Target, a probable nicotinate-nucleotide adenylyltransferase from Clostridia: MRLGIYGGTFSPPHSGHVNAARSFAEAMRLDKLLIIPTFIPPHKEFREEASCEERLEMCRLAFRDIPVAEVSDIEIKRGGKSYTYETLEELSKSGDDLYFLIGTDMLLSFDRWKNPERILDLCTLCYVRRESDRELNGEIAAKISEYREKYGREPQKIDHTVTEISSSEIRRLLTNDSDCASVLPSEVLGYIKKRGLYK

Starting nanobody, numbered sequentially along the chain: QVQLVESGGGLVQPRGSLRLSCAASGFEIKYFEASWYRQAPGKEREMVSTISKRGNKTNYSDSVKGRFTISRDNAKNTVYLHMNSLKPEDTAVYYCNAENPLSRPWGQGTQVTVSS

Predicted complex (target, then binder):
Amino acid sequence: MRLGIYGGTFSPPHSGHVNAARSFAEAMRLDKLLIIPTFIPPHKEFREEASCEERLEMCRLAFRDIPVAEVSDIEIKRGGKSYTYETLEELSKSGDDLYFLIGTDMLLSFDRWKNPERILDLCTLCYVRRESDRELNGEIAAKISEYREKYGREPQKIDHTVTEISSSEIRRLLTNDSDCASVLPSEVLGYIKKRGLYK
Amino acid sequence: QVQLVESGGGLVQPRGSLRLSCAASGFEIKYFEASWYRQAPGKEREMVSTISKRGNKTNYSDSVKGRFTISRDNAKNTVYLHMNSLKPEDTAVYYCNAENPLSRPWGQGTQVTVSS
Repeated sequence: MRLGIYGGTFSPPHSGHVNAARSFAEAMRLDKLLIIPTFIPPHKEFREEASCEERLEMCRLAFRDIPVAEVSDIEIKRGGKSYTYETLEELSKSGDDLYFLIGTDMLLSFDRWKNPERILDLCTLCYVRRESDRELNGEIAAKISEYREKYGREPQKIDHTVTEISSSEIRRLLTNDSDCASVLPSEVLGYIKKRGLYK
Repeated sequence: QVQLVESGGGLVQPRGSLRLSCAASGFEIKYFEASWYRQAPGKEREMVSTISKRGNKTNYSDSVKGRFTISRDNAKNTVYLHMNSLKPEDTAVYYCNAENPLSRPWGQGTQVTVSS
């Protein structure tokens, strides 16, 4: 089975995440796509912007129109510090062909992750541009070449329309009661308003 | 492994200035949006300022606009908050954060106290 993995904070998940996930599933002909929100421990001095359970629910709403997508609480259930290679090792036990999607921002720092060689052994690493940033094209090409030379594996580009949006910008818009309908799935926005998130 | 450490806080007189630093280790902060937040005693955390990964887009809360400036020095893996014209209501613990999509790390904070 061709199993995709898309991890993130998803606070909130937005149209850019959904577009990336859809393009990933189509390009890699995925049979299943796991959306894996990260565990974020409560900060003892801050009220959480959105709980782990709220982020899981927002992801279920955001990705509902991608037929192969399923939200997994594997990292949230594990709790504590969670490394990507541990999640991939657990998922690899099924014998499925694993495809792991990250943004270019994470691709550029991938060699600083815990056990990057192990991650590349366990899966096909895929990447997507989630914003227009022509200044990074040279760095991306250099990192792709470095990973090919160092690890014998070339990350695969997922082509899609770049959407210039970030969760932090969306949270600022929500704090100011600004219109977010063009950047959030309508059911996610409805859930945010119902729960009073990001005020 | 991923860590942010704030520094540069202290006691300052009204209308004084401070520069806060946020040093990243375990990742390259230049690839992520960075933010400063603050929390005064008995109050909820509030956003102070944000800076895009390229540094070409900044945002400020209304309470600090015109007085505070966020900047980044990507060669030093560091984000700054330059605070001018400080007021007693700026007294808070200041935290930096990065929008690393897998973790969103926070620092432990640095205290800024503006005498009344």

All structures here are modelled, so every effect on binding is a prediction, not a measurement.

## Variant 1

Q: In the binder's CDR2, Lys53 and Arg54 form salt bridges with target Glu131 and Asp133, respectively. Is K53R/R54Y predicted to be favourable or unfavourable for binding?

A: Favourable. Arg53 keeps the Glu131 bridge and adds packing there, while Tyr54 trades its bridge for contact with target Leu136. The extra buried surface may help, though neither swap is tested alone. This variant becomes the reference, the best design so far, on which further swaps are made.

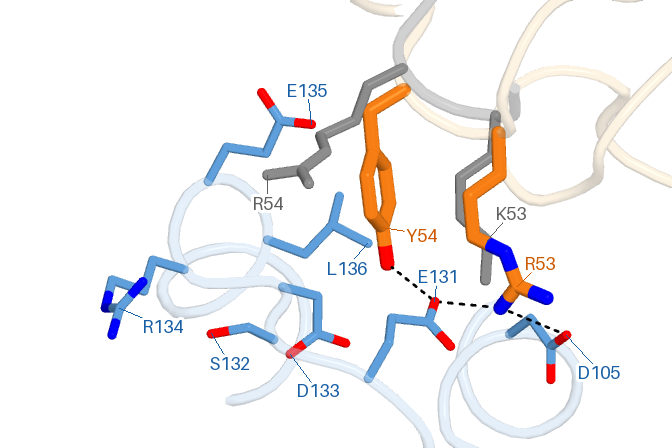
K53R/R54Y near target Glu131, Asp133 and Leu136, with old side chains gray, new ones orange and target residues blue. These views use one predicted model apiece and draw its polar contacts as dashes; the discussion ignores those that don't recur across predictions.

## Variant 2

Q: Pro101 in CDR3 rests against target Met106 and makes a backbone hydrogen bond with target Thr9. Is P101E predicted to bind more strongly than the reference?

A: Yes, more strongly. Glu101 keeps the Thr9 bond, hydrogen-bonds to the backbone of target Gly103 and forms a salt bridge with target Arg130. These polar partners, which a proline side chain cannot engage, probably outweigh the packing lost by this residue and by the binder's Tyr31 and Phe32. P101E joins the reference.

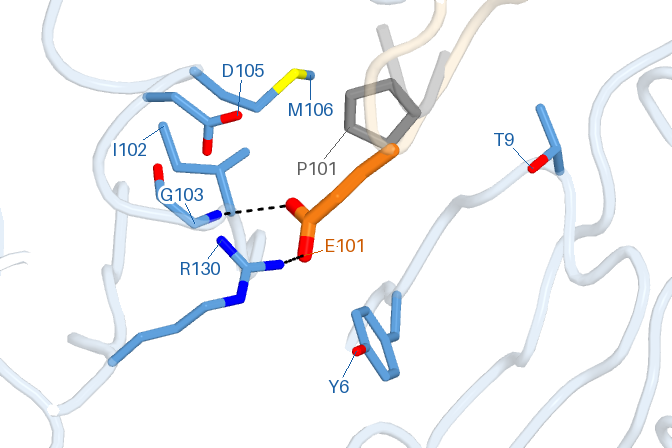
P101E among target Thr9, Gly103, Met106 and Arg130.

## Variant 3

Q: Tyr31 in CDR1 lies against target Asp105, Leu108 and Ser109 and hydrogen-bonds to target Glu139. Does Y31M improve predicted binding?

A: No; it is neither better nor worse, and the reference stays. Met31 keeps only the Leu108 and Ser109 contacts, suggesting that nonpolar cover for this patch matters more than the hydrogen bond.

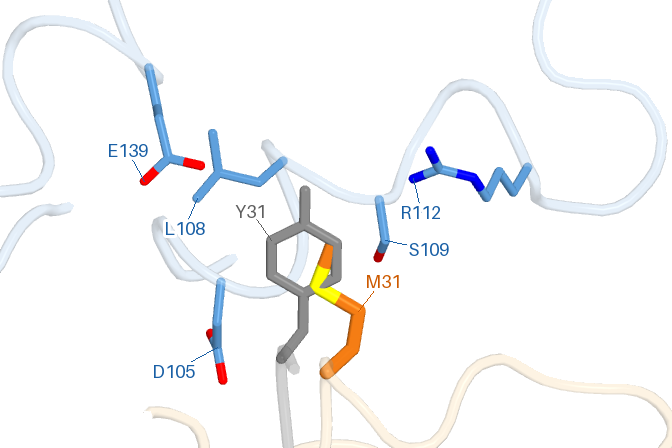
Y31M beside target Asp105, Leu108, Ser109 and Glu139.

## Variant 4

Q: Glu33 in CDR1 hydrogen-bonds to target Ser168. Arg104 in CDR3 pairs with target Glu49 but sits near the like-charged target Arg171. Should I expect E33N/R104Y to leave binding intact, or change it?

A: Expect a large change for the worse. Asn33 only grazes target Ser166 and Ser168, and Tyr104 settles against target Thr9 and Ile40. That packing apparently cannot replace the hydrogen bond and salt bridge, though either swap could be responsible.

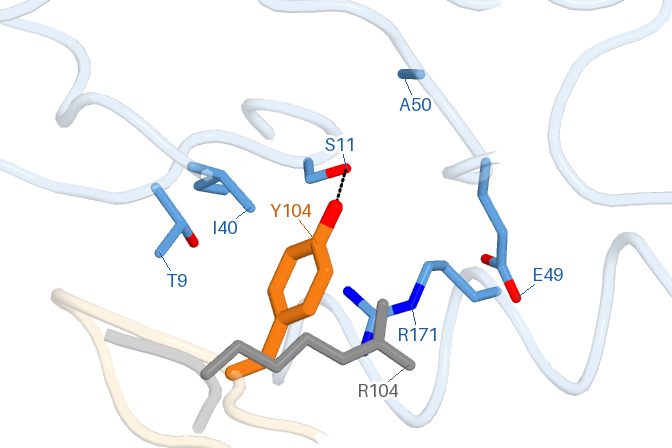
R104Y near target Thr9, Ile40, Glu49 and Arg171.

## Variant 5

Q: The binder's Arg53 now touches target Asp105 and pairs with target Asp133, close to the positive target Arg130. Its neighbour Tyr54 rests on target Leu136. Is R53Y/Y54D favourable or unfavourable for predicted binding?

A: Neither; it looks neutral and is not kept. Tyr53 finds no lasting partner, and Asp54 sits near the like-charged target Glu135. Relief from Arg130 repulsion might compensate, but the contacts do not fully explain this tolerance.

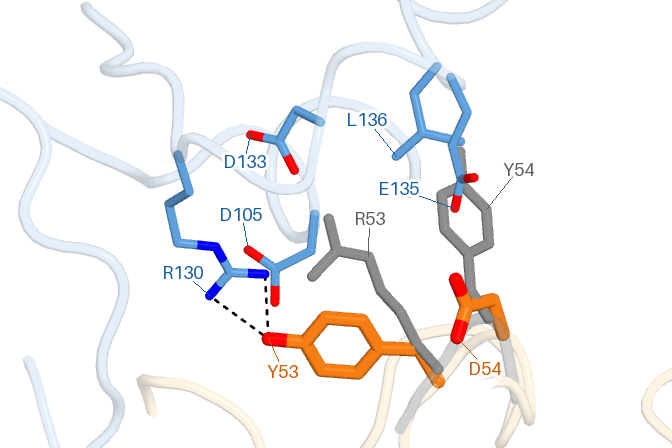
R53Y/Y54D near target Asp105, Arg130, Asp133, Glu135 and Leu136.

## Variant 6

Q: Asn59 in CDR2 leans on target Arg172. Is N59D a stronger predicted binder than the reference?

A: No, equivalent, so Asn59 stays. Asp59 only brushes Arg172 and forms no salt bridge. An opposite charge nearby seems to offer little unless the groups actually meet.

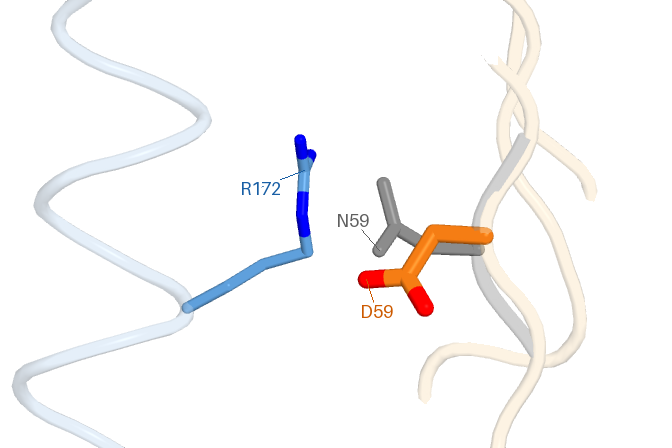
N59D beside target Arg172.

## Variant 7

Q: Leu102 in CDR3 nestles among target Gly7, Thr38, Met106 and Trp113, with its backbone hydrogen-bonded to Thr38. Does L102N represent a predicted improvement?

A: No; it is neither better nor worse, and Leu102 stays. Asn102 retains the Thr38 bond and Met106 contact and adds a hydrogen bond to the Gly7 backbone. That bond plausibly offsets the lost hydrophobic packing.

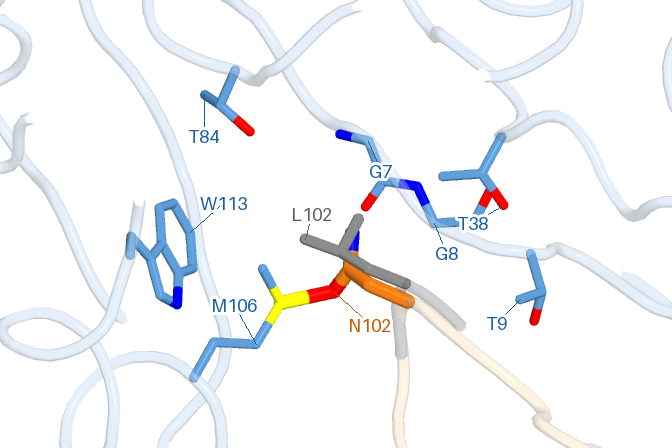
L102N among target Gly7, Thr38, Met106 and Trp113.

## Variant 8

Q: The binder's Tyr54 touches target Leu136, while its Glu101 bonds with target Thr9, Gly103 and Arg130. Should I expect Y54K/E101I to preserve binding or alter it?

A: Expect it to alter binding, much for the worse. Lys54 scarcely reaches target Asp133 and Glu135. Ile101 keeps the Thr9 backbone bond and meets target Tyr6 and Met106, but cannot engage Gly103 or Arg130 as glutamate does. Since variant 5 tolerates losing Tyr54, the loss of Glu101 is the likelier cause.

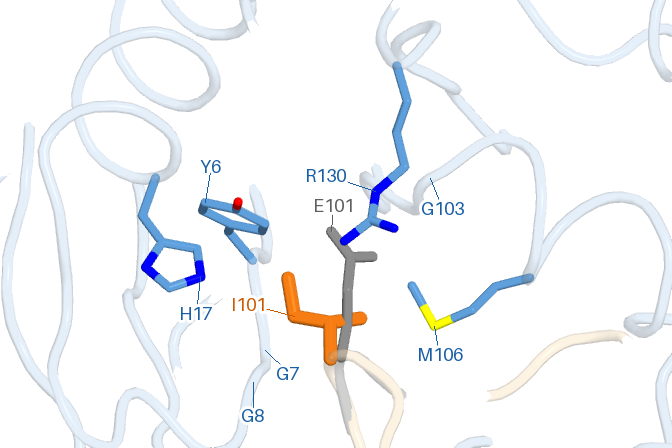
E101I among target Tyr6, Gly103, Met106 and Arg130.

## Variant 9

Q: Lys30 in CDR1 only grazes target Glu139, and Asn100 in CDR3 lightly touches target Thr9, Asp105 and Met106. State whether K30T/N100T is predicted to be favourable or unfavourable.

A: Unfavourable. Thr30 has no stable contact, Thr100 skims Thr9 and Met106, and the binder's Tyr95 loses target His43. These small changes explain little; a branched threonine might disturb the shape of CDR3.

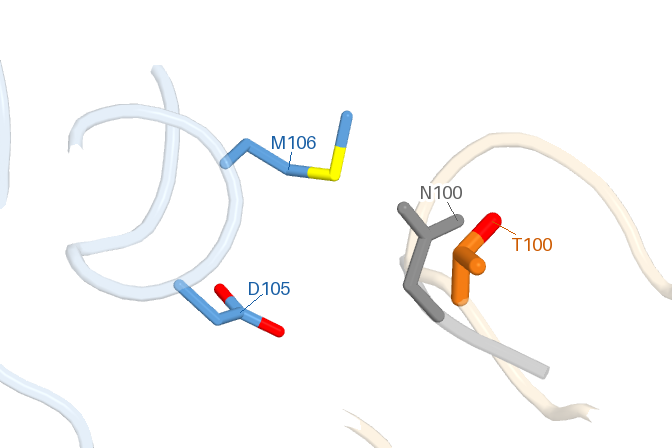
N100T beside target Asp105 and Met106.

## Variant 10

Q: The binder's Tyr31 covers target Asp105, Leu108 and Ser109 and bonds to target Glu139. Its Leu102 sits among target Gly7, Thr38, Met106 and Trp113. Is Y31F/L102F predicted to bind more strongly than the reference?

A: Yes, more strongly. Phe31 keeps Leu108 and Ser109, while Phe102 retains leucine's contacts and also reaches target Gly8 and Ile102. Phe31 mirrors the contacts of the neutral Met31, so fuller pocket filling by Phe102 is the likelier explanation, though it is not isolated. Both swaps enter the reference.

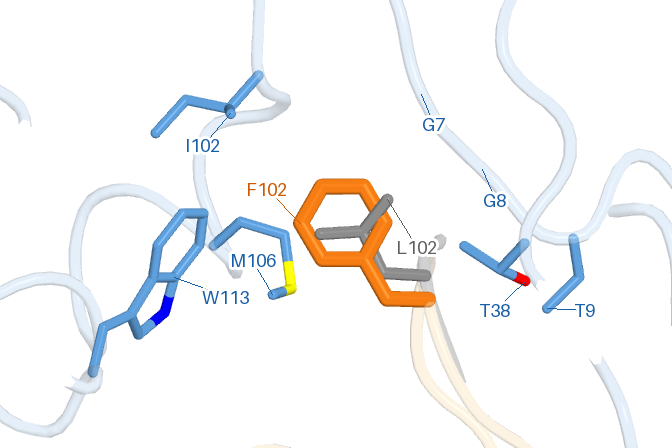
L102F among target Gly7, Gly8, Thr38, Ile102, Met106 and Trp113.

## Variant 11

Q: The binder's Arg53 now forms a salt bridge with target Asp105, and its Tyr54 still lies on target Leu136. Does R53E/Y54Q improve predicted binding?

A: No, it is a regression. Glu53 puts negative charge beside Asp105, Gln54 has no steady partner, and the binder's Glu101 loses its bridge to target Arg130. Given the tolerance in variant 5, repulsion and that lost bridge may matter more than the removal of the CDR2 contacts.

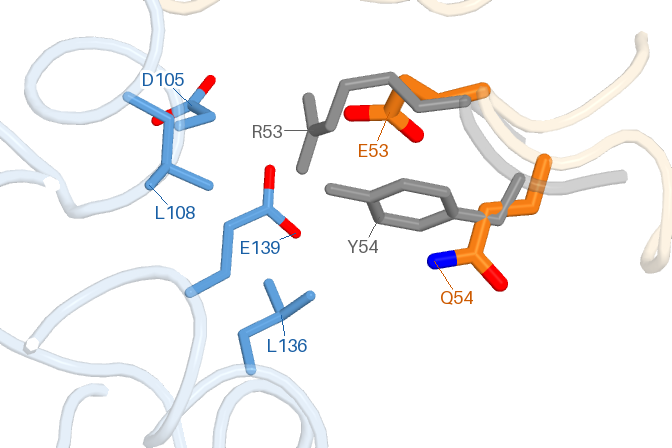
R53E/Y54Q near target Asp105 and Leu136.

## Variant 12

Q: The binder's Tyr54 contacts target Leu136, and Glu99 in CDR3 pairs with target Arg171. Should I expect Y54I/E99V to leave binding intact?

A: No, expect it to become much worse. Ile54 makes no lasting contact, Val99 just brushes target Ser167 and Arg171, and the binder's Phe102 loses its backbone bond to target Thr38. Removing Glu99 is the likelier problem, as its charge may anchor CDR3 and offset the repulsion between binder Arg104 and target Arg171.

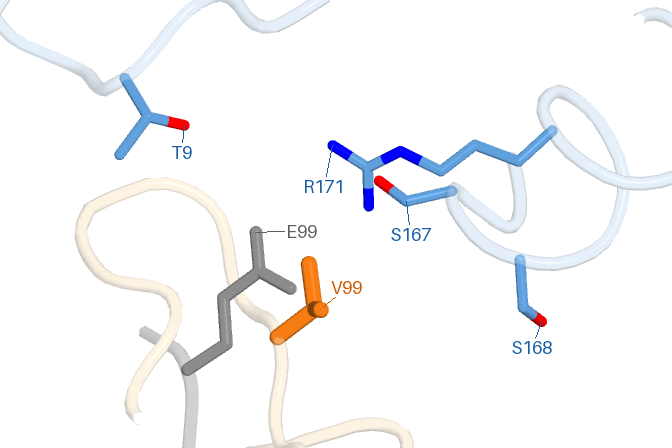
E99V near target Ser167, Ser168 and Arg171.

## Variant 13

Q: The binder's Glu33 hydrogen-bonds to target Ser168, and its Glu99 bridges to target Arg171. Is E33L/E99T predicted to be favourable or unfavourable?

A: Strongly unfavourable. The modelling finds no reliable binding position, so new contacts cannot be assigned. Stripping both acids from opposite a helix bearing target Arg171 and Arg172 plausibly removes important charge complementarity.

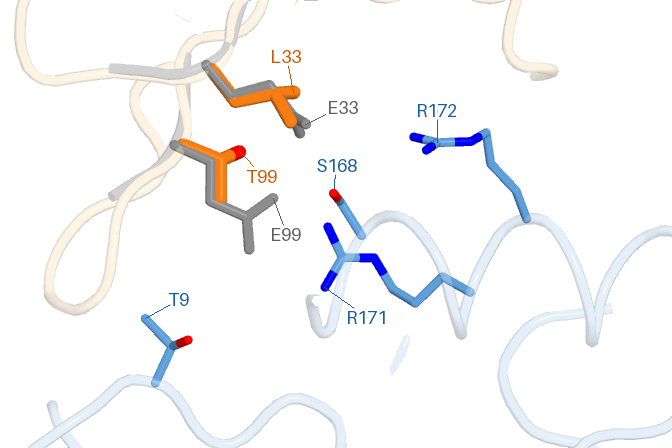
E33L/E99T laid onto the earlier design's pose, near target Ser168, Arg171 and Arg172.

## Variant 14

Q: The binder's Phe31 covers target Leu108 and Ser109, while its Glu101 engages target Thr9, Gly103, Met106 and Arg130. Is F31H/E101R a stronger predicted binder than the reference?

A: No, far weaker, and its placement is too uncertain to read contacts from. Arginine would bring positive charge to a site bordered by Arg130, a plausible cause, although the more polar His31 may contribute.

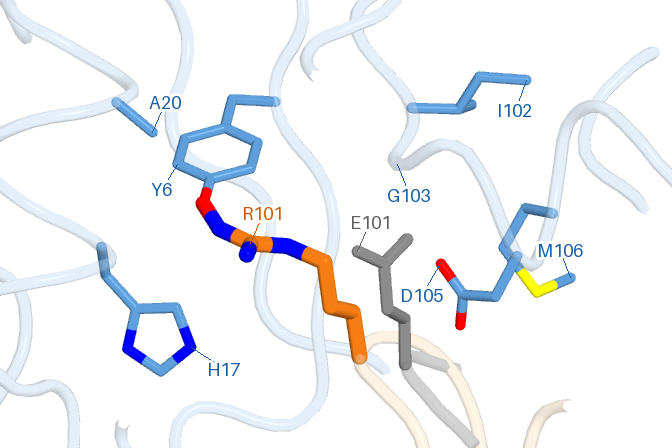
E101R near target Tyr6, His17, Gly103 and Met106.

## Variant 15

Q: The binder's Arg53 pairs with target Asp105, and its Glu101 pairs with target Arg130 while also contacting Thr9, Gly103 and Met106. Does R53L/E101I represent a predicted improvement?

A: No, a regression, and the binder shifts on the target. Leu53 only skims target Arg130 and Glu164. Ile101 touches target His17 and bonds through its backbone to target Tyr6, while the CDR1 contacts rearrange. As in variant 8, hydrophobic contact seems a poor substitute for glutamate's polar bonds, though Leu53 may share the blame.

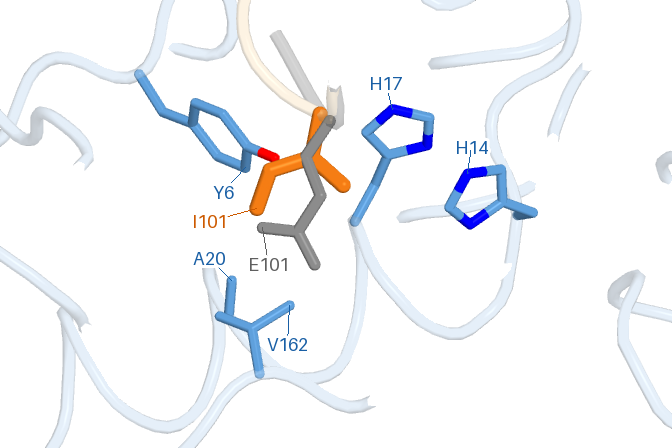
E101I near target Tyr6, His14 and His17, with the old binder laid onto the new pose.

## Variant 16

Q: The binder's Glu33 bonds to target Ser168, and its Arg104 lies between target Glu49 and Arg171. Should I expect E33K/R104N to leave binding intact, or change it?

A: Expect a large change for the worse, with no trustworthy bound arrangement. Lys33 would face the arginine-bearing helix with a like charge, and Asn104 cannot form a salt bridge with Glu49. Their separate effects remain unknown.

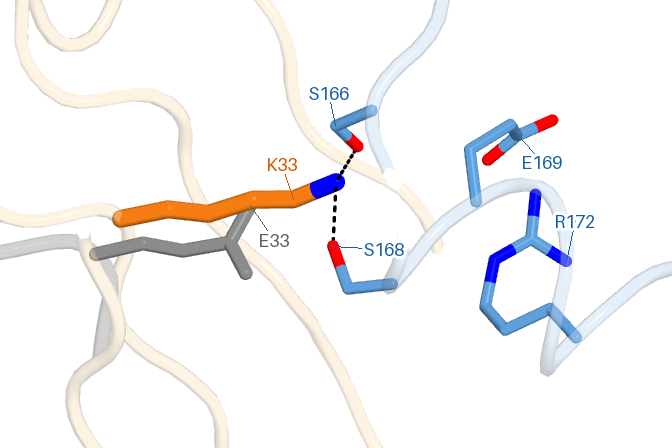
E33K near target Ser166, Ser168, Glu169 and Arg172.

## Variant 17

Q: Glu28 in CDR1 forms a salt bridge with target Arg112. The binder's Phe102 fills the pocket lined by target Gly7, Gly8, Thr38, Ile102, Met106 and Trp113. State whether E28Y/F102T is favourable or unfavourable for predicted binding.

A: Unfavourable. Tyr28 rests on target Ser109 and Arg112, with a hydrogen bond replacing the bridge. Thr102 keeps only Met106, and the binder's Glu101 loses its bond to target Gly103. Threonine neither fills the pocket nor makes the Gly7 bond seen with asparagine, which may explain the decline, though Tyr28 could contribute.

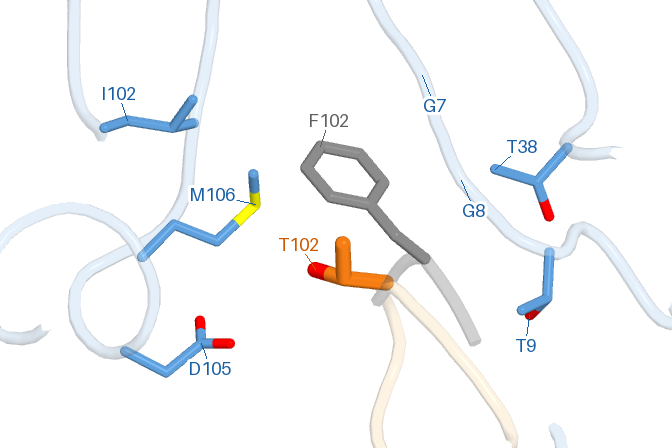
F102T among target Gly7, Gly8, Thr38, Ile102 and Met106.

## What the target wants

The best design overall is variant 10, carrying Y31F/K53R/R54Y/P101E/L102F. It is predicted to bind far better than the starting nanobody, with moderate confidence in the modelled interface.

Final sequence: QVQLVESGGGLVQPRGSLRLSCAASGFEIKFFEASWYRQAPGKEREMVSTISRYGNKTNYSDSVKGRFTISRDNAKNTVYLHMNSLKPEDTAVYYCNAENEFSRPWGQGTQVTVSS

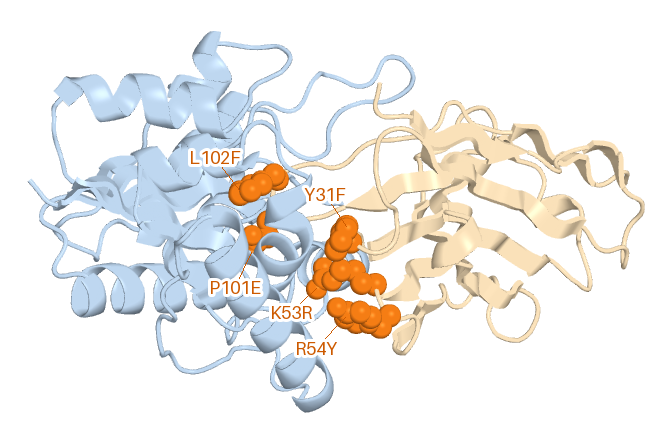
The final complex, with the target pale blue, the binder pale orange and side chains that differ from the start as orange spheres.

The predictions favour an interface built around CDR3. Binder position 101 has the clearest preference: glutamate, which reaches target Arg130 and the Gly103 backbone. Position 102 does best in a design with phenylalanine filling the pocket by target Met106 and Trp113, while leucine and a hydrogen-bonding asparagine perform about equally.

They also favour keeping the binder's Glu33 and Glu99 opposite target Ser168 and Arg171, and its Arg104 opposite target Glu49, although these are only ever changed in paired swaps. Binder position 31 accepts aromatic or methionine packing on target Leu108 and Ser109. Arg53 and Tyr54 in CDR2 appear useful but replaceable. The framework's Arg45, Tyr95 and Trp106 gather around target Phe46, and their preferences are untested.

The predictions argue against removing the acids at binder positions 33, 99 and 101, placing positive charge at 33 or 101, setting an acid at 53 beside target Asp105, or shrinking 102 without a compensating bond.